# A nanobody against a 2Fe-2S ferredoxin-type protein, residue by residue

An aspartate sat at the centre of this site, where a loop of the target ran into a strand, with other acidic side chains on either side. The target was a 2Fe-2S ferredoxin-type domain-containing protein (possibly just one domain of it), and the binder was a nanobody. All structures and binding effects described here came from computation, not experiment.

Target sequence: MPTVVFHKDGQTHTGVVPDNANLVVRAGIRQFPFPHLRYECGMGKCAKCACRVLSGAEHLPPVNWKEKKQLGERIDAGYRLACQLWLDHDIELAQDVEAAAPREVVAAAEQR

Starting nanobody: QLQLVESGGGLVQAGGSLRLSCTASGRSLTMGWFRQGPGKEREFVASILWSVGSTYYADSVKGRFTISRDNAKNTLYLQMNSLKSEDTAVYYCAKLTRSPRPGRRVSVSDADVWGKGTRVTVSS

A model of the two together, with the target as the first chain:
Amino acid sequence: MPTVVFHKDGQTHTGVVPDNANLVVRAGIRQFPFPHLRYECGMGKCAKCACRVLSGAEHLPPVNWKEKKQLGERIDAGYRLACQLWLDHDIELAQDVEAAAPREVVAAAEQR
Amino acid sequence: QLQLVESGGGLVQAGGSLRLSCTASGRSLTMGWFRQGPGKEREFVASILWSVGSTYYADSVKGRFTISRDNAKNTLYLQMNSLKSEDTAVYYCAKLTRSPRPGRRVSVSDADVWGKGTRVTVSS
Repeated sequence: MPTVVFHKDGQTHTGVVPDNANLVVRAGIRQFPFPHLRYECGMGKCAKCACRVLSGAEHLPPVNWKEKKQLGERIDAGYRLACQLWLDHDIELAQDVEAAAPREVVAAAEQR
Repeated sequence: QLQLVESGGGLVQAGGSLRLSCTASGRSLTMGWFRQGPGKEREFVASILWSVGSTYYADSVKGRFTISRDNAKNTLYLQMNSLKSEDTAVYYCAKLTRSPRPGRRVSVSDADVWGKGTRVTVSS
């Protein structure tokens, strides 16, 4: 069961989720990360569930076309749509946080 | 790619103390220590959830070893106290892909990046 660390509005929320969990689906049934995760459509048709992946991005599938459409250049800064992610490894996410901790994805991107 | 470099190993007498360091080229959510004694399989020692500081220990080291980190230096530590001859091993720094939990056996397959190791020898 993956551990999820979720930073929101200067606070840190930690929870354990079932294997293959979707955080937007869980929020929709009032389970962690409810009520802190912002989302709307749940189907990749908006960007309301956008989160910056601080750790664990290397275990996620490639960015899909819905994410490319909704996130644009934010993909290069490590953003993903939470509604498009089915988790089987530990992950650290941030929503609406400017002072997020340093991450491996940022270091790799800076080397391009 | 994340790179891990351990240091601090050496010869120490039983009952003594030693502190291991692991300098990382970047960060990961879950970091930890494993060890491999002579003729034994590599085994879990301790882990830390980097951003929040939560720790988990193998039963064999609980109360004697303390894992910690220095966020500014990207450095993981293992403080080893009350050392025993059975603590003799090569100690490895590792990045874990899943955090340990009570009732879940931690294995080498839960780590995907390893350091080269540092040797600790505990003598009588």

Numbering runs sequentially along each chain, not by an antibody scheme. Each design made one substitution in the parent sequence, meaning the best design up to that point.

## The CDR3 and CDR2 loops

Arg101→Ser, in the binder's CDR3, outperformed the starting nanobody in silico and became the parent sequence. The arginine had rested against target Met1 and Val16, whereas serine only grazed them. Less contact was therefore no handicap, perhaps because a long, charged side chain was costly to hold beside hydrophobic ones.

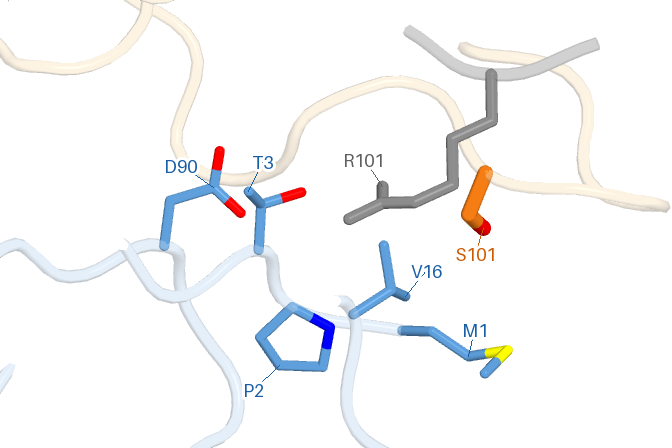
Arg101→Ser near target Met1 and Val16, with the old side chain in gray, the new one in orange and target residues in blue. These views use one predicted model apiece and draw its polar contacts as dashes; the text follows the consensus of the predictions, so the two can differ.

Ser51→Phe, in CDR2, was predicted to bind far more weakly than the parent sequence. Serine had made a hydrogen bond to target Glu92, and the new design could not be placed reliably on the target. A phenyl ring has no hydroxyl to offer a carboxylate, and it was probably too bulky as well.

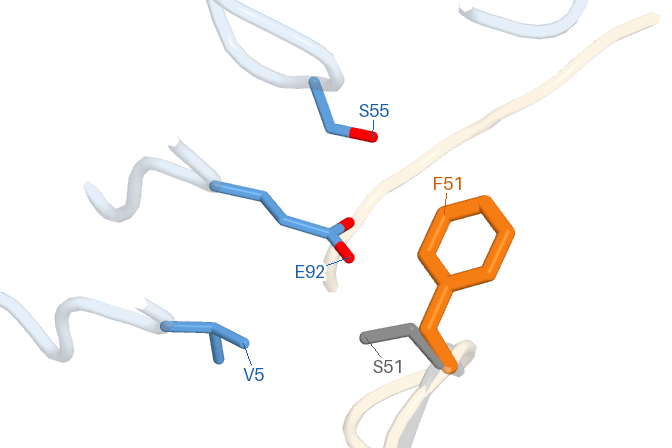
Ser51→Phe laid onto the earlier design's pose, with target Val5, Ser55 and Glu92.

Back in CDR3, Arg98→Ser underperformed by a wide margin in silico. Arginine had formed a salt bridge with target Asp19 and a hydrogen bond to the backbone of target Asp88. Serine has neither its charge nor its reach, which may be why no convincing binding mode emerged.

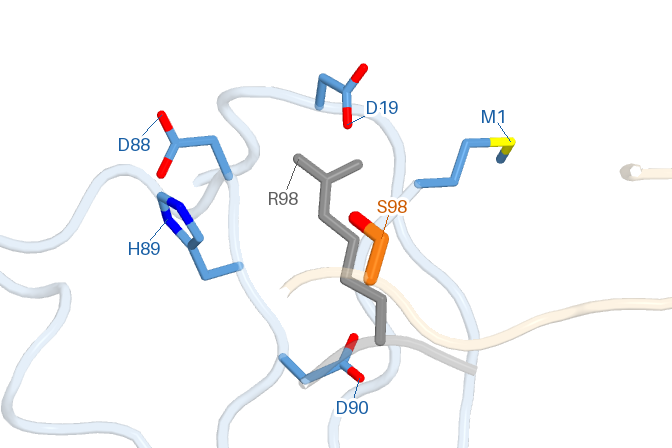
Arg98→Ser beside target Asp19, Asp88 and His89.

The CDR2 substitution Val52→Asn was expected to hurt badly. Valine had only brushed Val5, Thr12 and Thr14 on the target's strands, yet with asparagine the binder's placement became uncertain. Such light contacts did not explain so large a loss.

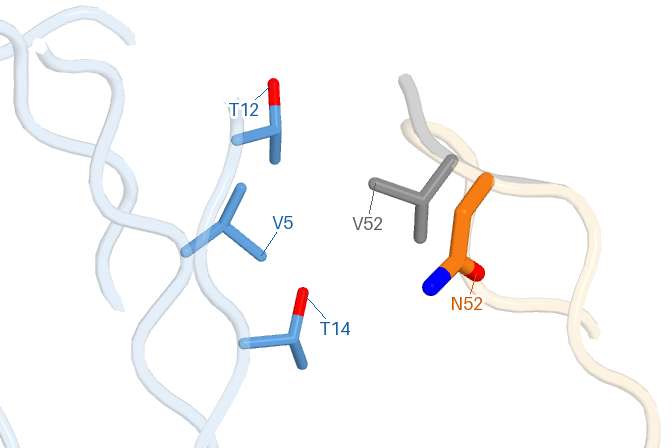
Val52→Asn with target Val5, Thr12 and Thr14.

## CDR1 and CDR3 along the acidic surface

With Thr30→Arg in CDR1, predicted binding was much weaker. Threonine had hydrogen-bonded to target Asp90, the central aspartate, and the arginine design gave no well-defined complex. Opposite charges might seem a natural match, but binder Thr97 and Ser99 also engaged Asp90, probably leaving little room for a long side chain.

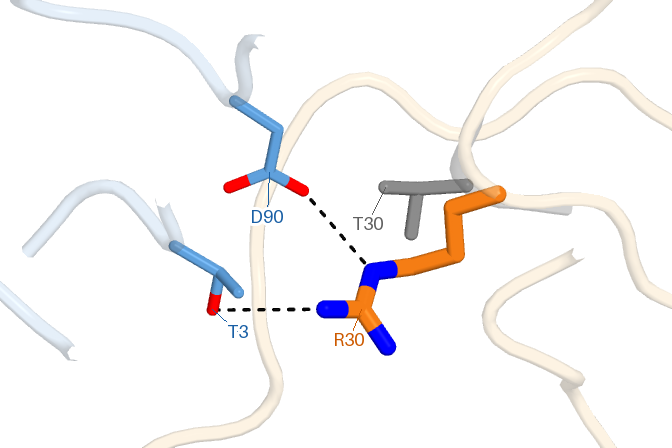
Thr30→Arg next to target Thr3 and Asp90.

Lys95→Ser, at the base of CDR3, underperformed in silico. Lysine had reached a target helix, making a salt bridge with Glu58 and a hydrogen bond to His59, while serine kept no lasting contact. The binder shifted, so that its Arg27 gained a salt bridge with target Glu92 and its Leu49 gained packing against target Val5. These apparently fell short of replacing the lysine's contacts.

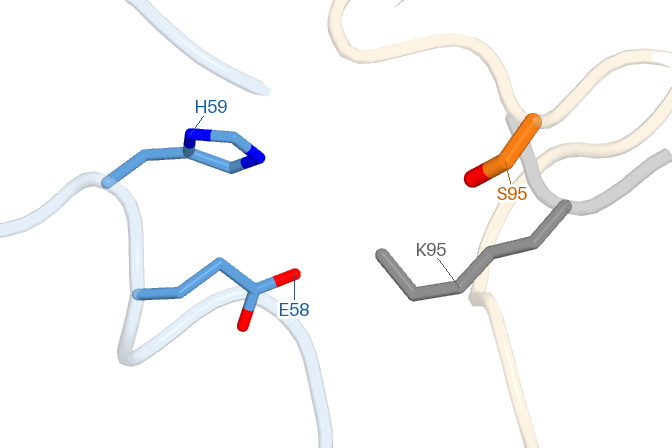
Lys95→Ser with target Glu58 and His59.

Ser101→Phe was predicted to bind more weakly than the parent sequence. The ring lay against target Met1, which serine had hardly reached, and the binder moved on the target. Both arginine and phenylalanine made more contact here than serine and both fared worse, suggesting that size mattered and that charge alone was not the issue.

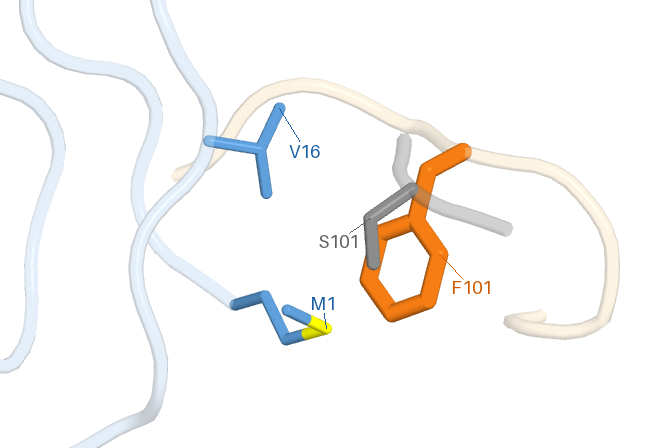
Ser101→Phe near target Met1 and Val16.

Arg98→Thr was expected to hurt severely. As with serine at this position, the design had no dependable pose. The likely reason was the same: a short, neutral side chain could not replace arginine's links to target Asp19 and the Asp88 backbone.

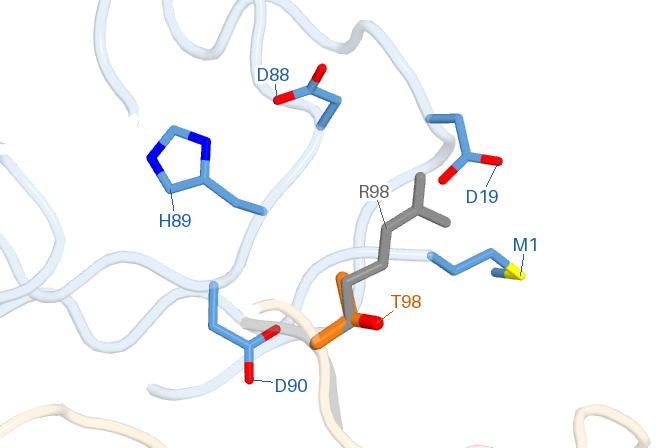
Arg98→Thr with target Asp19, Asp88 and Asp90.

One residue further along CDR3, Ser99→Leu greatly underperformed in silico. Serine had hydrogen-bonded to target Asp90 through both its backbone and its side chain, and the leucine design left the complex poorly defined. Leucine removed the hydroxyl and presumably crowded a polar spot with hydrocarbon.

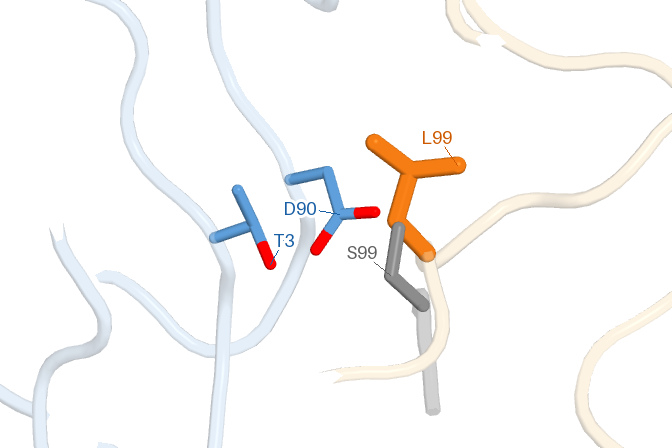
Ser99→Leu beside target Thr3 and Asp90.

## CDR2 and the far flank of CDR3

Ser54→Thr, in CDR2, was predicted to bind more tightly, and it joined Ser101 in the parent sequence. Neither serine nor threonine made sustained contact with the target, but binder Leu29 gained a backbone hydrogen bond to target Ser55. The benefit seemed indirect. A β-branched residue may have adjusted the loop's shape, though the contacts did not establish this.

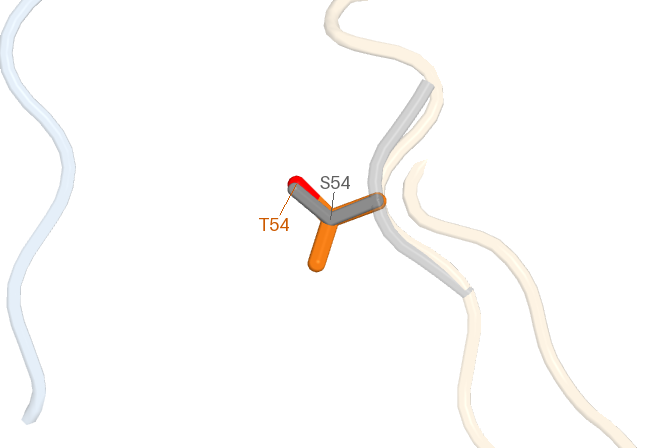
Ser54→Thr, with no target residue close enough to be drawn.

For Arg98→Tyr, the prediction was far weaker binding. Tyrosine kept the hydrogen bond to the backbone of target Asp88 and nestled against target Met1, Pro2, Asp88 and His89, but the salt bridge to Asp19 was gone. Serine, threonine and tyrosine all lacked the positive charge, so that charge was probably what this position needed most.

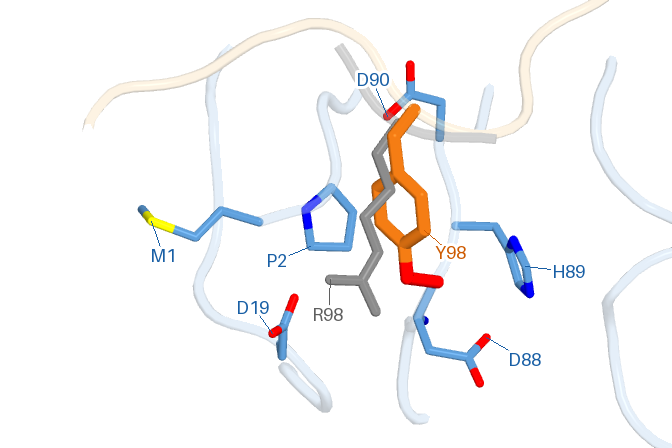
Arg98→Tyr among target Met1, Pro2, Asp19, Asp88 and His89.

Ser51→Arg underperformed heavily in silico. In place of serine's hydrogen bond to target Glu92, arginine pressed against that glutamate and formed a salt bridge with it. However, binder Leu29 lost its backbone hydrogen bond to target Ser55. Together with the phenylalanine result, this suggested that position 51 had to stay small, even when a larger residue brought a complementary charge.

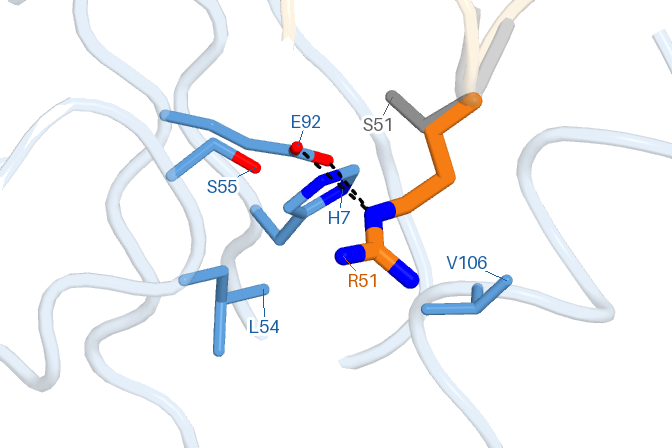
Ser51→Arg with the old binder laid onto the new pose, showing target Leu54, Ser55 and Glu92.

Leu49→Met, near the start of CDR2, was expected to hurt a great deal. Both side chains leaned on target Thr3, but with methionine the binder shifted. Its Leu29 lost the backbone hydrogen bond to target Ser55, and its Thr97 came away from target His89. Branched leucine may have set a spacing that the longer, more flexible methionine did not hold.

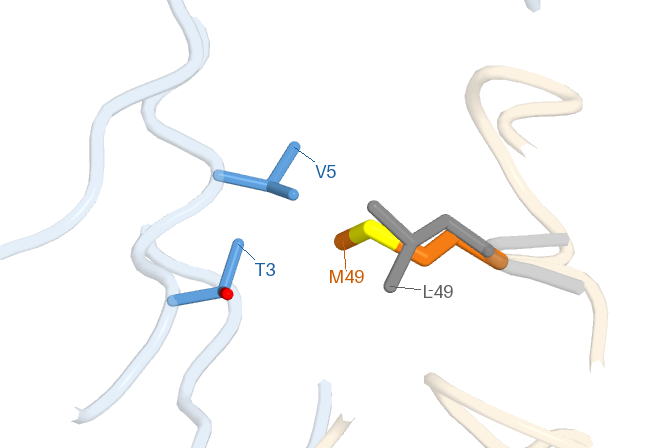
Leu49→Met near target Thr3 and Val5, with the old binder laid onto the new pose.

## The rim of the interface and the target's helices

Arg27→Gln, in CDR1, left predicted binding essentially unchanged, so the parent sequence kept its arginine. That arginine had only skimmed target Arg103, whereas glutamine settled against it. Neither the closer contact nor the removal of a like charge brought a clear benefit.

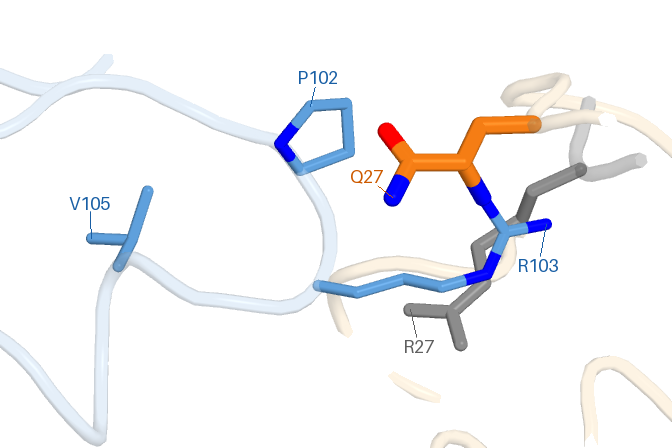
Arg27→Gln beside target Pro102, Arg103 and Val105.

At the end of CDR2, Tyr56→Leu was predicted to bind much more weakly. Tyrosine had made glancing contact with target Thr3, and leucine made none that persisted. Binder Leu29 again lost its backbone hydrogen bond to target Ser55. The direct contact seemed too slight to explain the result, so the ring may have been supporting the binder's own loops.

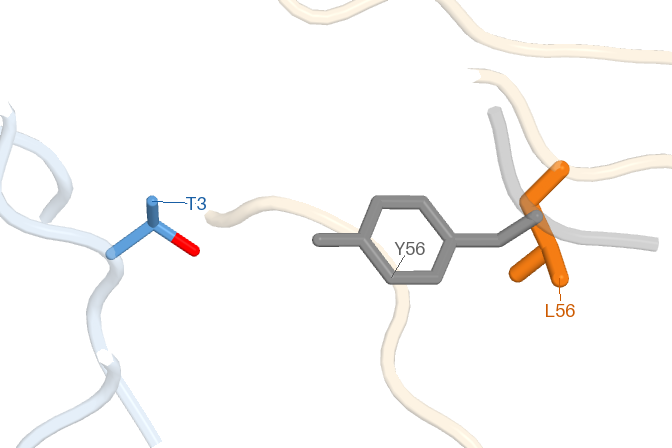
Tyr56→Leu with target Thr3.

Arg27→Tyr outperformed the parent sequence by a wide margin in silico and was carried forward. Where arginine had scarcely met target Arg103, tyrosine fitted against target Ser55, Glu92, Pro102 and Val106 and hydrogen-bonded to Glu92. A rigid ring tipped with a hydroxyl could apparently span the target's strands and helix in a way that arginine and glutamine had not.

The binder's framework also engaged that helix: Arg69 gained a salt bridge with target Glu110, Asn71 packed against target Val106, and Asn74 met target Arg103. In exchange, binder Leu29 gave up its packing against target Asp90 and Ile91.

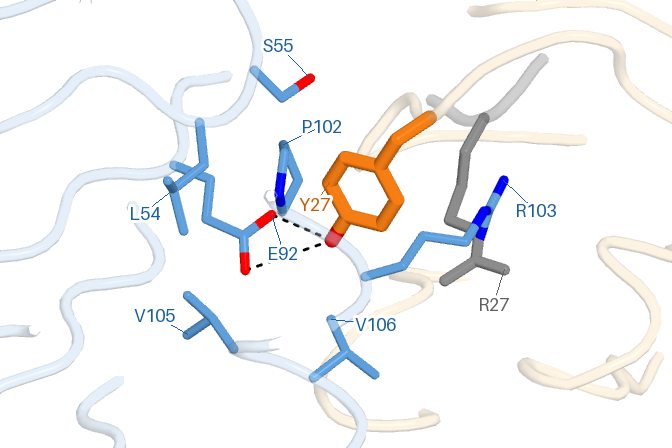
Arg27→Tyr among target Ser55, Glu92, Pro102, Arg103 and Val106.

Lys95→Arg was expected to hurt, and lysine stayed. Arginine preserved the salt bridge with target Glu58 and added packing against it. Across the interface, though, binder Tyr27 lost contact with target Pro102 and Val106, and binder Arg69 lost its salt bridge with target Glu110. With serine also unfavorable, the position seemed to need both lysine's charge and its slimmer shape.

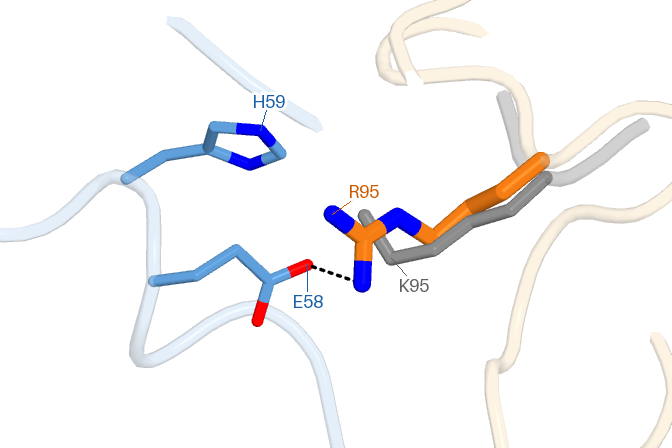
Lys95→Arg next to target Glu58 and His59.

## The interface as a whole

The best design combined Arg27→Tyr, Ser54→Thr and Arg101→Ser. It was predicted to bind far more tightly than the starting nanobody, and its interface was modelled with confidence.

Final sequence: QLQLVESGGGLVQAGGSLRLSCTASGYSLTMGWFRQGPGKEREFVASILWSVGTTYYADSVKGRFTISRDNAKNTLYLQMNSLKSEDTAVYYCAKLTRSPSPGRRVSVSDADVWGKGTRVTVSS

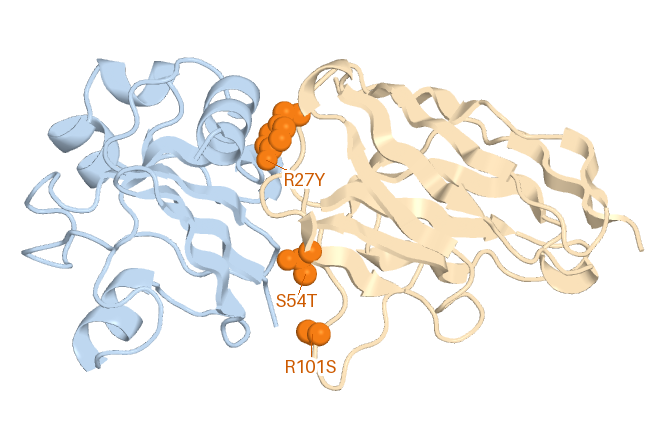
The whole final complex, with the target in pale blue, the binder in pale orange and the side chains that differ from the start as orange spheres.

The predictions favored a binder that met each acidic part of this target with a side chain of suitable size. At the centre, that meant small hydroxyl residues: binder Thr30 and Ser99 for target Asp90, and binder Ser51 for target Glu92, while binder Thr97 paired backbone to backbone with Asp90. On the flanks it meant long, positive side chains, with binder Arg98 reaching target Asp19 and binder Lys95 reaching target Glu58. Tyrosine was favored at binder position 27, where it linked the target's strands to the helix around Val106 and came with added framework contacts.

Around these, the predictions favored a small residue at binder position 101, threonine at 54, and keeping Leu49, Val52 and Tyr56, however modest their contacts looked. They went against bulk at positions 30, 51, 99 and 101, and against losing the charge at 95 or 98. They also disfavored swaps that kept a local contact but disturbed others, such as the hydrogen bond from binder Leu29 to target Ser55 or the packing of binder Tyr27 against the target's helix.